Mutating a helical minibinder against a YHS domain-containing (seleno)protein

The target, a YHS domain-containing (seleno)protein from Pseudomonadota, or possibly one domain of it: MTMPTLRSIVATLVMASGMVVGISQAAPAVFSPDGVAIRGYDPVAYFTESKPVKGADEFTTEWNGARWKFASAANRDLFLATPEKYAPQYGGYCAYGTAKGHLAPTQPAAWAVIDGKLYLNYNEQVRTRWKKDVIGYNAEADAVFPKLLSGPVEGE

The starting minibinder, 91 residues long: DEEFERLEARDNRRLQRLRARQDRRISQFFREARRLDRQLRQGMSEEEYEARAEAANDYYIPQLERIDRPDDRVLRRQARREERYAREQEQ

Structure prediction before any mutation:
């Protein structure tokens, strides 16, 4: 009756190995401060209306660890059918920032749809800088984004 | 071969220093971006948020543009050297 539980062994190993120090929570796969993706803006509307449209609390779904809001049930249903078609690249984190090795916040107005893919940036000035070499920045962002999600969480 | 390796090493060290400086400035910019975003969620007015975000842009964006230009020059020089070296090796 003295055998430590599996939970005790795991907790001890984490503390003893420095896992508590080296384990930070992985960054959320989606830019979702307070759990709401991309500040509550409708990802489908960027494709159908070519402007930022705020979602409503009535039309939501959970996807990839975040709550997504939509302007209509129709937009939510489109998203549910093919989420990767409408979800912003790089989880809705700043595309330029991702290319530079950082998970940074984005603003709804700093969007672009290029070759059928939605990108967000920190603001319009950063988007303008990003647009100077979308191919190059996206190549860098594609290569590093999975690693950034596995690394330490940068200030949520 | 020895000259090629020496020039590549020099350019690699230069690139490393440039990228370290870029990383510090980029980190400062996006750390400020995240701090302002947190303050907005915690009750900062949208007007104050926009003013501070604009000030951060005015301070950091020109610096990031300047950093990129030196990196491009070193990369182009390195690419030209590597292309010449590869042609010489095809014999």
């Amino acid at each position: 009756m003295t055998m430590p539980t599996l939970r005790s062994i795991v907790a001890t190993l984490v503390m003893a190995s420095g896992m508590v120090v080296g384990i930070s929570q992985a960054a959320p796969a989606v830019f979702s401060p307070d759990g709401v993706a991309i500040r509550g803006y409708d990802p489908v509307a960027y494709f159908t209306e070519s402007k930022p449209v705020k979602g409503a609390d009535e039309f939501t779904t959970e996807w990839n660890g975040a709550r997504w809001k939509f302007a209509s049930a129709a937009n939510r249903d489109l998203f549910l059918a093919t989420p990767e078609k409408y979800a912003p690249q790089y989880g809705g984190y700043c595309a330029y920032g991702t290319a530079k090795g950082h998970l940074a916040p984005t603003q709804p107005a700093a969007w672009a749809v290029i070759d059928g893919k939605l990108y967000l940036n920190y603001n319009e000035q950063v988007r303008t800088r990003w647009k100077k070499d979308v191919i190059g920045y996206n190549a860098e962002a594609d290569a590093v984004f999975p690693k950034l999600l596995s690394g330490p969480v940068e200030g949520e | 071969d020895e000259e090629f390796e020496r020039l590549e090493a020099r350019d690699n060290r230069r690139l490393q220093r440039l990228r370290a400086r870029q990383d510090r400035r980029i980190s400062q910019f996006f750390r400020e971006a995240r701090r302002l975003d947190r303050q907005l969620r915690q009750g900062m007015s949208e007007e104050e948020y926009e003013a501070r975000a604009e000030a951060a842009n005015d301070y950091y964006i020109p610096q990031l543009e300047r950093i990129d230009r030196p990196d491009d020059r070193v990369l182009r020089r390195q690419a030209r050297r590597e292309e010449r070296y590869a042609r010489e090796q095809e014999q």

The site combined helices and loops. From binder helix 1, Phe30 nestled among the target's Cys94, Tyr96, Gly97, His102 and Ala104, while Phe29 lay against target Tyr122 and Val126. Charged target residues surrounded this patch, including Arg39, Lys100, Arg129 and Glu154, and binder helix 2 ran past target Asn123 and Gln125.

All structures and outcomes here came from computed predictions of the interface, with no affinity ever measured. Each design was built on and compared with the reference, meaning the best design so far. Residues belong to the binder unless marked as the target's.

1. Ile26Thr with Asn57Gln was expected to leave affinity about unchanged. On helix 1, threonine rested against target Lys100 as isoleucine had. On helix 2, Gln57 kept the hydrogen bond to target Asn123 but lost contact with target Gln125, while Leu64 picked up packing against target Arg129. The starting design remained the reference.

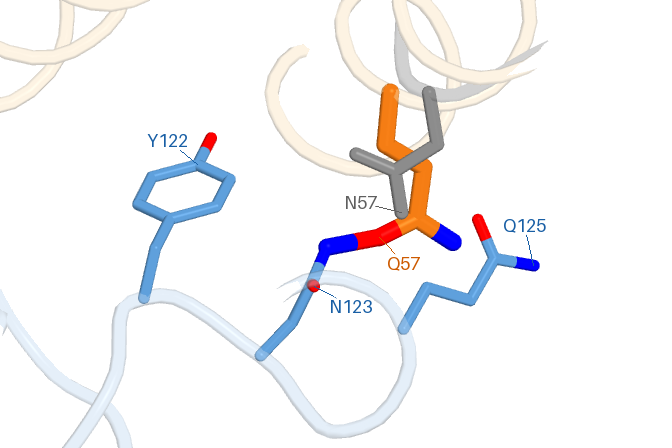
Asn57Gln beside target Tyr122, Asn123 and Gln125, with the old side chain gray, the new one orange and target residues blue. In every panel, a dashed line is a polar contact in that particular model; the description keeps to bonds found in a majority of the models.

2. Ile26Asp was expected to enhance affinity and became the reference. Isoleucine had only leaned on target Lys100. Aspartate kept that contact, formed salt bridges to target Lys100 and Arg129, and both packed against and hydrogen-bonded to target Tyr96. Asp23 also paired with the same lysine, although Tyr49 lost its hydrogen bond to target Gln107. A carboxylate probably suited this basic edge better than a hydrocarbon did.

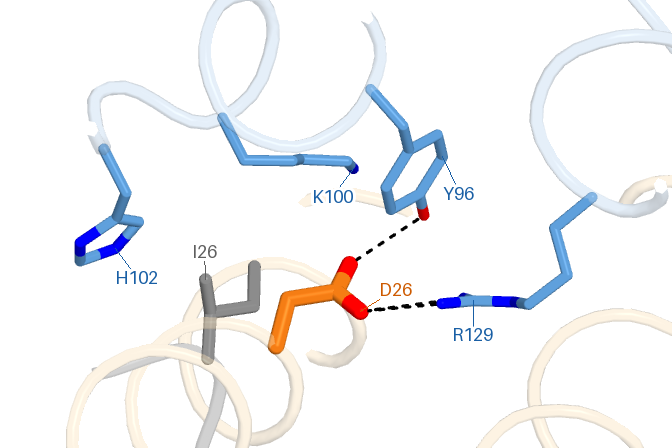
Ile26Asp with target Tyr96, Lys100, His102 and Arg129.

3. Glu50Arg and Glu82Phe together were predicted to enhance affinity, and both were carried forward. Neither helix 2 position made a lasting target contact before or after, and Asp72 lost its packing against target Lys132. The pair made the binder less negative, but the contacts did not explain the gain.

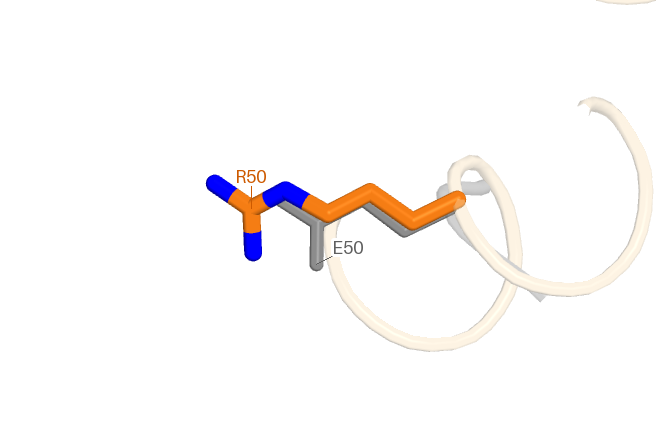
Glu50Arg, with no target residue near enough to draw.

4. For Asp23Glu with Asp37Ser, the prediction was a large reduction in affinity. On helix 1, Asp23 had paired with target Lys100, while Asp37 had paired with target Arg39 and touched target Pro105. The variant could not be placed reliably on the target, so its contacts were unknown. Glutamate preserves a negative charge and serine does not, which made position 37 the likelier, though unproven, cause.

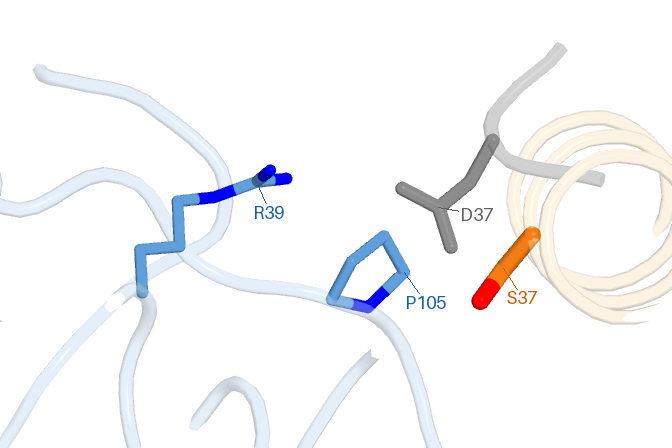
Asp37Ser with target Arg39 and Pro105.

5. Leu15Ala was expected to reduce affinity. This helix 1 leucine had only grazed target Asp133, and alanine made no consistent contact. However, Arg19 lost its contacts with target Asp133 and Tyr137, and Asp26 its salt bridge to target Arg129. The cost may therefore have been indirect, and a new salt bridge from Asp68 to target Lys132 apparently did not offset it.

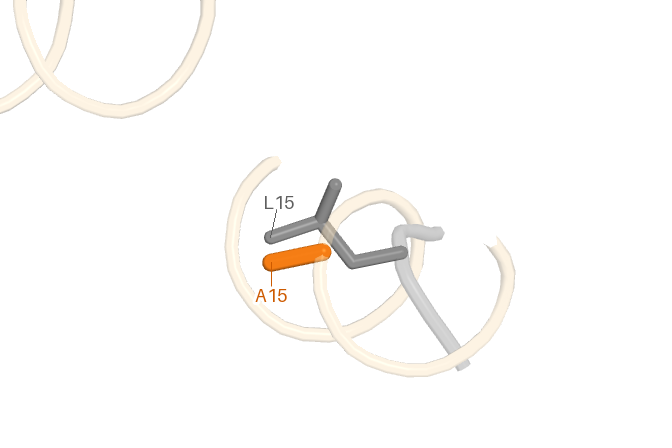
Leu15Ala, with the old binder laid onto the new pose and no target residue near enough to draw.

6. Combining Phe30Tyr with Arg41Gln was expected to reduce affinity greatly. Tyr30 kept the phenylalanine's neighbors and added target Tyr122, whereas Gln41, further along helix 1, barely reached target Pro33, where arginine had packed. The salt bridge from Asp26 to target Lys100 also disappeared. An added hydroxyl may have been hard to accommodate in the central patch, but neither mutation was tested alone.

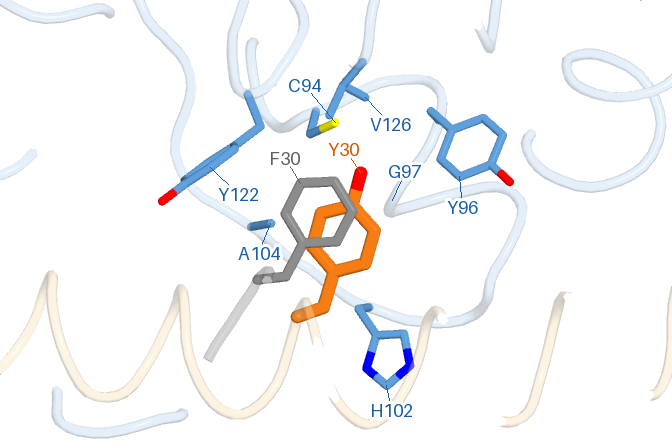
Phe30Tyr among target Cys94, Tyr96, Gly97, His102, Ala104, Tyr122 and Val126.

7. Phe30Ile with Asp68Gln sharply reduced predicted affinity, and no trustworthy model of the complex emerged. In the reference, Phe30 had covered the central patch and Asp68, on helix 2, had paired with target Arg129. Replacing a flat ring with a smaller, branched side chain could have spoiled the packing, and neutral glutamine cannot form a salt bridge. Either loss could have mattered.

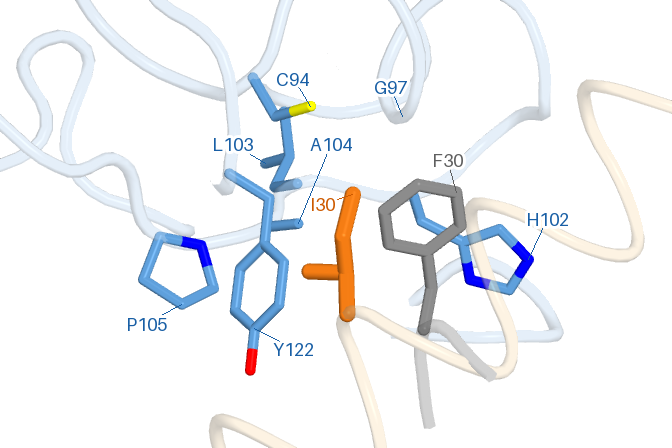
Phe30Ile laid onto the earlier design's pose, near target Cys94, Gly97, His102, Ala104 and Tyr122.

8. Glu54Gln with Asn57Ser was expected to enhance affinity greatly, making this the new reference. Glu54 had lacked a stable contact, but Gln54 hydrogen-bonded to target Gln125. Ser57 kept asparagine's bond to target Asn123 and added both a hydrogen bond and packing with target Gln125. Ala53 now met target Tyr122 and Asn123, and Tyr49 met target Gln107, although Arg19 and Asp23 lost contacts. The smaller serine may have let helix 2 settle closer, but the credit belonged to the pair.

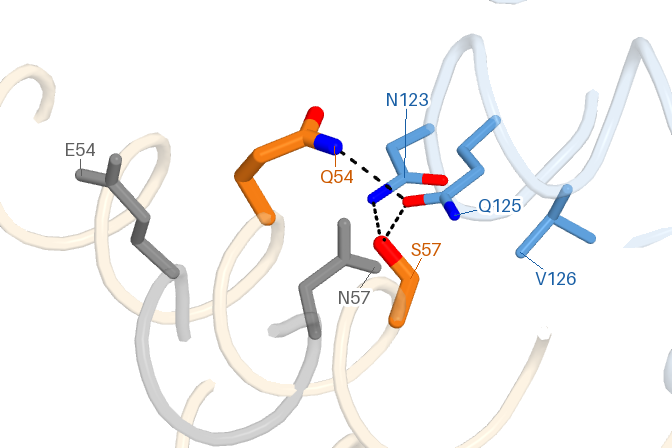
Asn57Ser and Glu54Gln with target Asn123, Gln125 and Val126.

9. Asp58Asn made no appreciable difference to predicted affinity and was not kept. This helix 2 position retained its backbone hydrogen bond to target Gln125 and added one through the side chain. The extra bond may have been worth little more than the bonds to water it replaced.

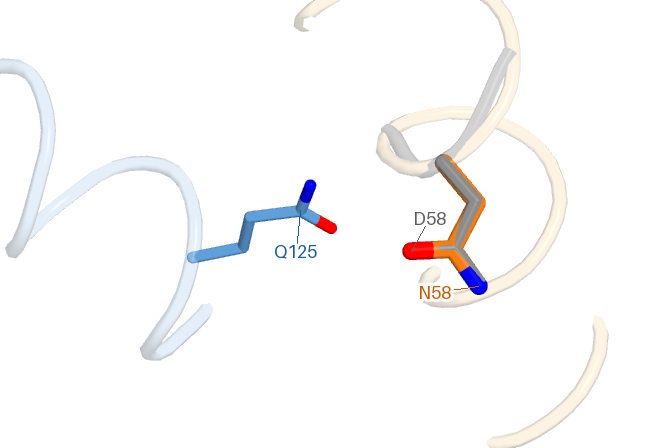
Asp58Asn beside target Gln125.

10. With Arg34Asn and Arg38His, affinity was expected to stay about level, so the reference stood. On helix 1, Asn34 gave up arginine's salt bridge to target Glu154, still packed against that residue, and hydrogen-bonded to the backbone of target Leu103. His38 lost a marginal contact with target Gly155. One polar interaction may have compensated for another.

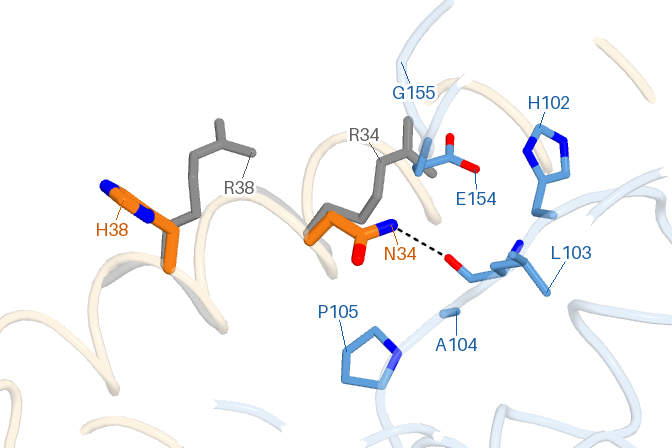
Arg34Asn and Arg38His near target Leu103, Pro105, Glu154 and Gly155.

11. Ser27Asp plus Glu46Arg was predicted to reduce affinity. Asp27, on helix 1, hydrogen-bonded to target His102 just as serine had, and position 46, on helix 2, had no regular partner either way. The losses lay elsewhere, as Tyr49 and Ser57 stopped packing against target Gln107 and Gln125, respectively, and Ala53 lost its backbone bond to target Asn123. This suggested poorer seating of helix 2, without showing which mutation was responsible.

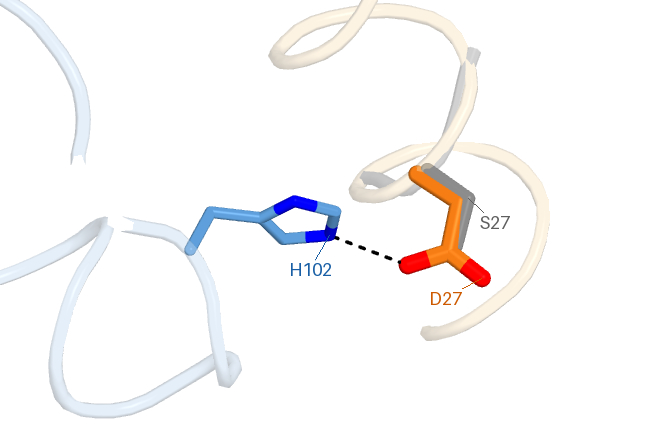
Ser27Asp beside target His102, with the old binder laid onto the new pose.

12. Ser27Gly and Ala53Gly left expected affinity much the same and were not adopted. Gly27 lost serine's hydrogen bond to target His102, and Gly53 only brushed target Tyr122 and Asn123, where alanine had packed and made a backbone bond. Ile61 gained contact with target Val126, perhaps making up some of the difference.

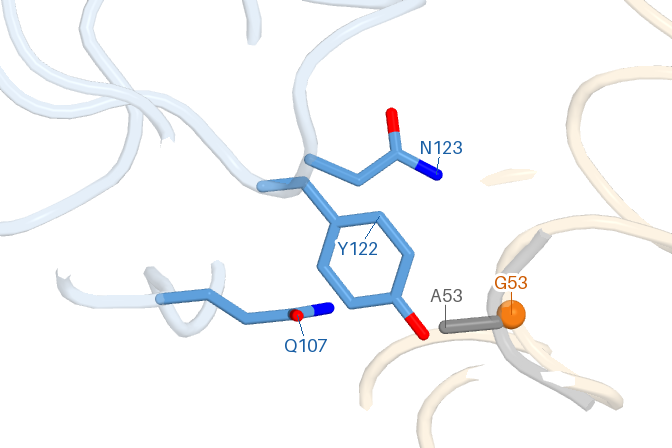
Ala53Gly with target Gln107, Tyr122 and Asn123.

13. Pairing Ala33Gly with Asp58Thr was predicted to have little effect on affinity, leaving the reference in place. On helix 1, alanine's packing against target Tyr122 dwindled to a light touch. Thr58 bonded to target Gln125 through its side chain instead of the backbone, and Gln54 lost its own bond to that residue. These contacts seemed able to rearrange at little cost.

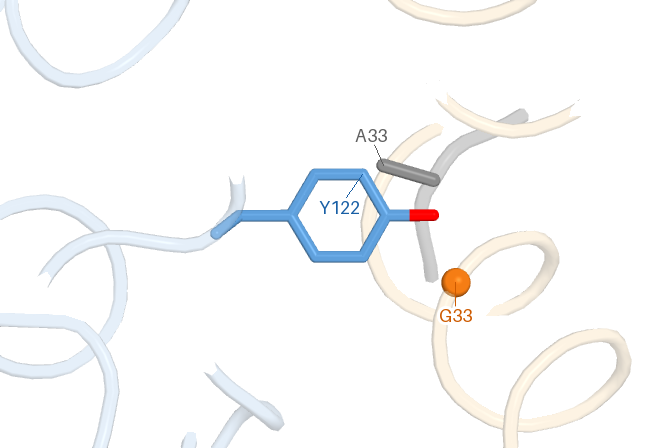
Ala33Gly beside target Tyr122.

14. Leu64Tyr was expected to reduce affinity. Both side chains lay against target Arg129 from helix 2. With tyrosine, Asp26 stopped packing against target Tyr96, Ser27 lost its bond to target His102, and Ile61 moved from target Gln125 to target Arg129. Despite new contacts for Arg34 and Gln54, the larger ring probably disturbed the surrounding fit.

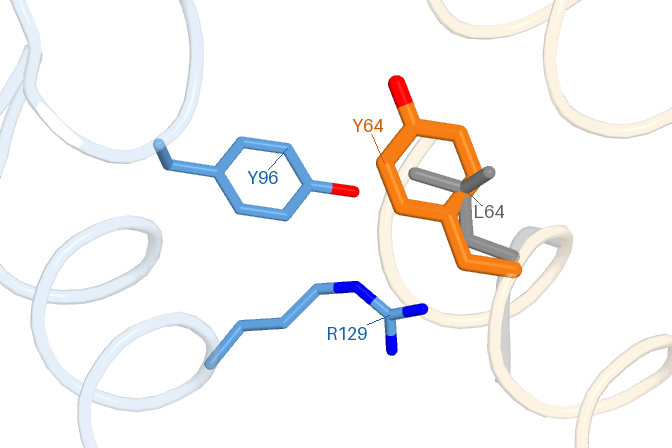
Leu64Tyr with target Tyr96 and Arg129.

15. After Gln54Met, predicted affinity was essentially unchanged, and the reference was retained. Methionine packed against target Gln125 in place of glutamine's hydrogen bond. Ser57 and Asp58 also lost their bonds to that residue, while Ile61 gained packing against target Val126. Nonpolar contact could apparently stand in for this hydrogen-bond network.

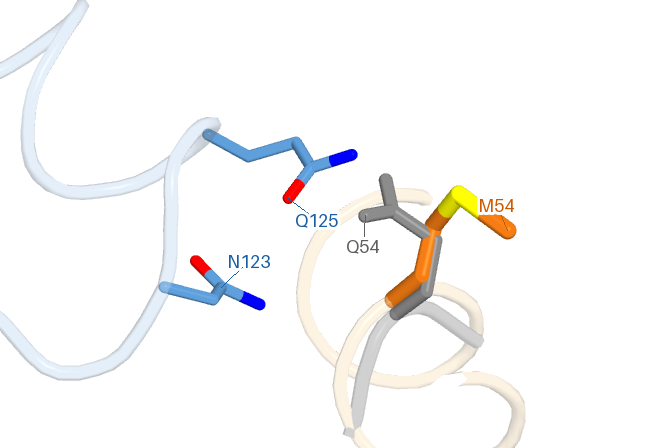
Gln54Met with target Asn123 and Gln125.

16. Phe29Tyr with Arg38Gly brought an expected reduction in affinity. Tyr29 still lay against target Tyr122 and Val126 and added a hydrogen bond to target Asn123, while Gly38 lost the faint contact with target Gly155. The binder shifted, separating Arg34 from target Glu154 and costing Tyr49 its packing against target Gln107. Either the new hydroxyl or glycine's tendency to loosen a helix could have caused this.

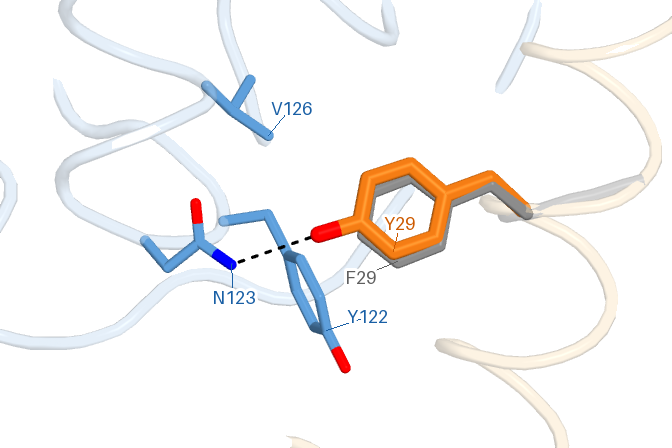
Phe29Tyr with target Tyr122, Asn123 and Val126, the old binder laid onto the new pose.

17. Asp26Asn with Asp37Leu was expected to reduce affinity severely. The mutations removed the charges that had paired with target Lys100 and Arg39, and the resulting model was too uncertain to show new contacts. Losing those salt bridges was a plausible explanation, consistent with designs 2 and 4, although their shares could not be separated.

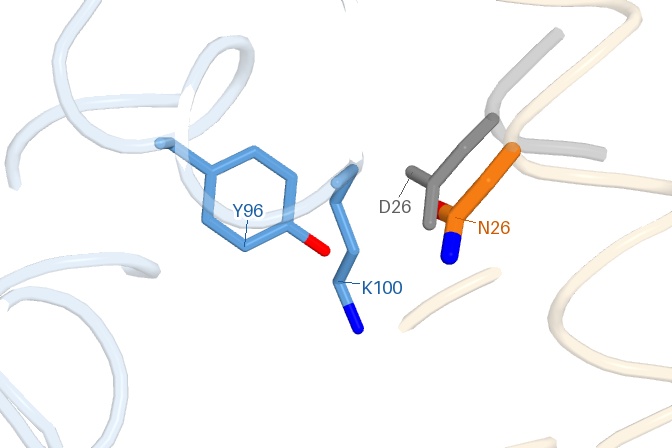
Asp26Asn with target Tyr96 and Lys100.

The best overall was design 8, which carried Ile26Asp, Glu50Arg, Glu54Gln, Asn57Ser and Glu82Phe. Its interface was confidently modelled, and its predicted affinity was far above that of the start.

Its sequence: DEEFERLEARDNRRLQRLRARQDRRDSQFFREARRLDRQLRQGMSEEEYRARAQAASDYYIPQLERIDRPDDRVLRRQARRFERYAREQEQ

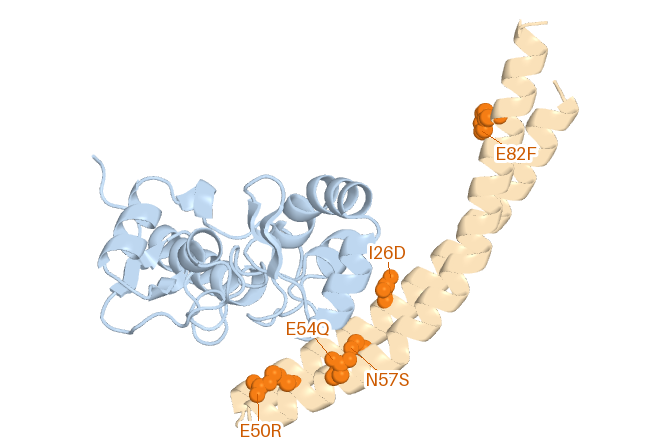
The whole final complex, with the target pale blue, the binder pale orange and side chains that differ from the start as orange spheres.

For this target, the predictions favored phenylalanines at binder positions 29 and 30, flanked by acidic side chains: Asp26 facing target Lys100, Asp37 facing target Arg39 and Asp68 facing target Arg129. Of these, only Asp26 was supported by a single mutation. Along helix 2, they favored a small polar serine at 57 together with glutamine or methionine at 54, facing target Asn123 and Gln125. Leucine was preferred to alanine at 15 and to tyrosine at 64, and Arg50 with Phe82 helped for no evident reason. Positions 33, 34, 53 and 58 tolerated the substitutions tried. The changes to avoid, though tested only in pairs, were neutralizing those aspartates, replacing either central phenylalanine, even with tyrosine, and combining Asp27 with Arg46.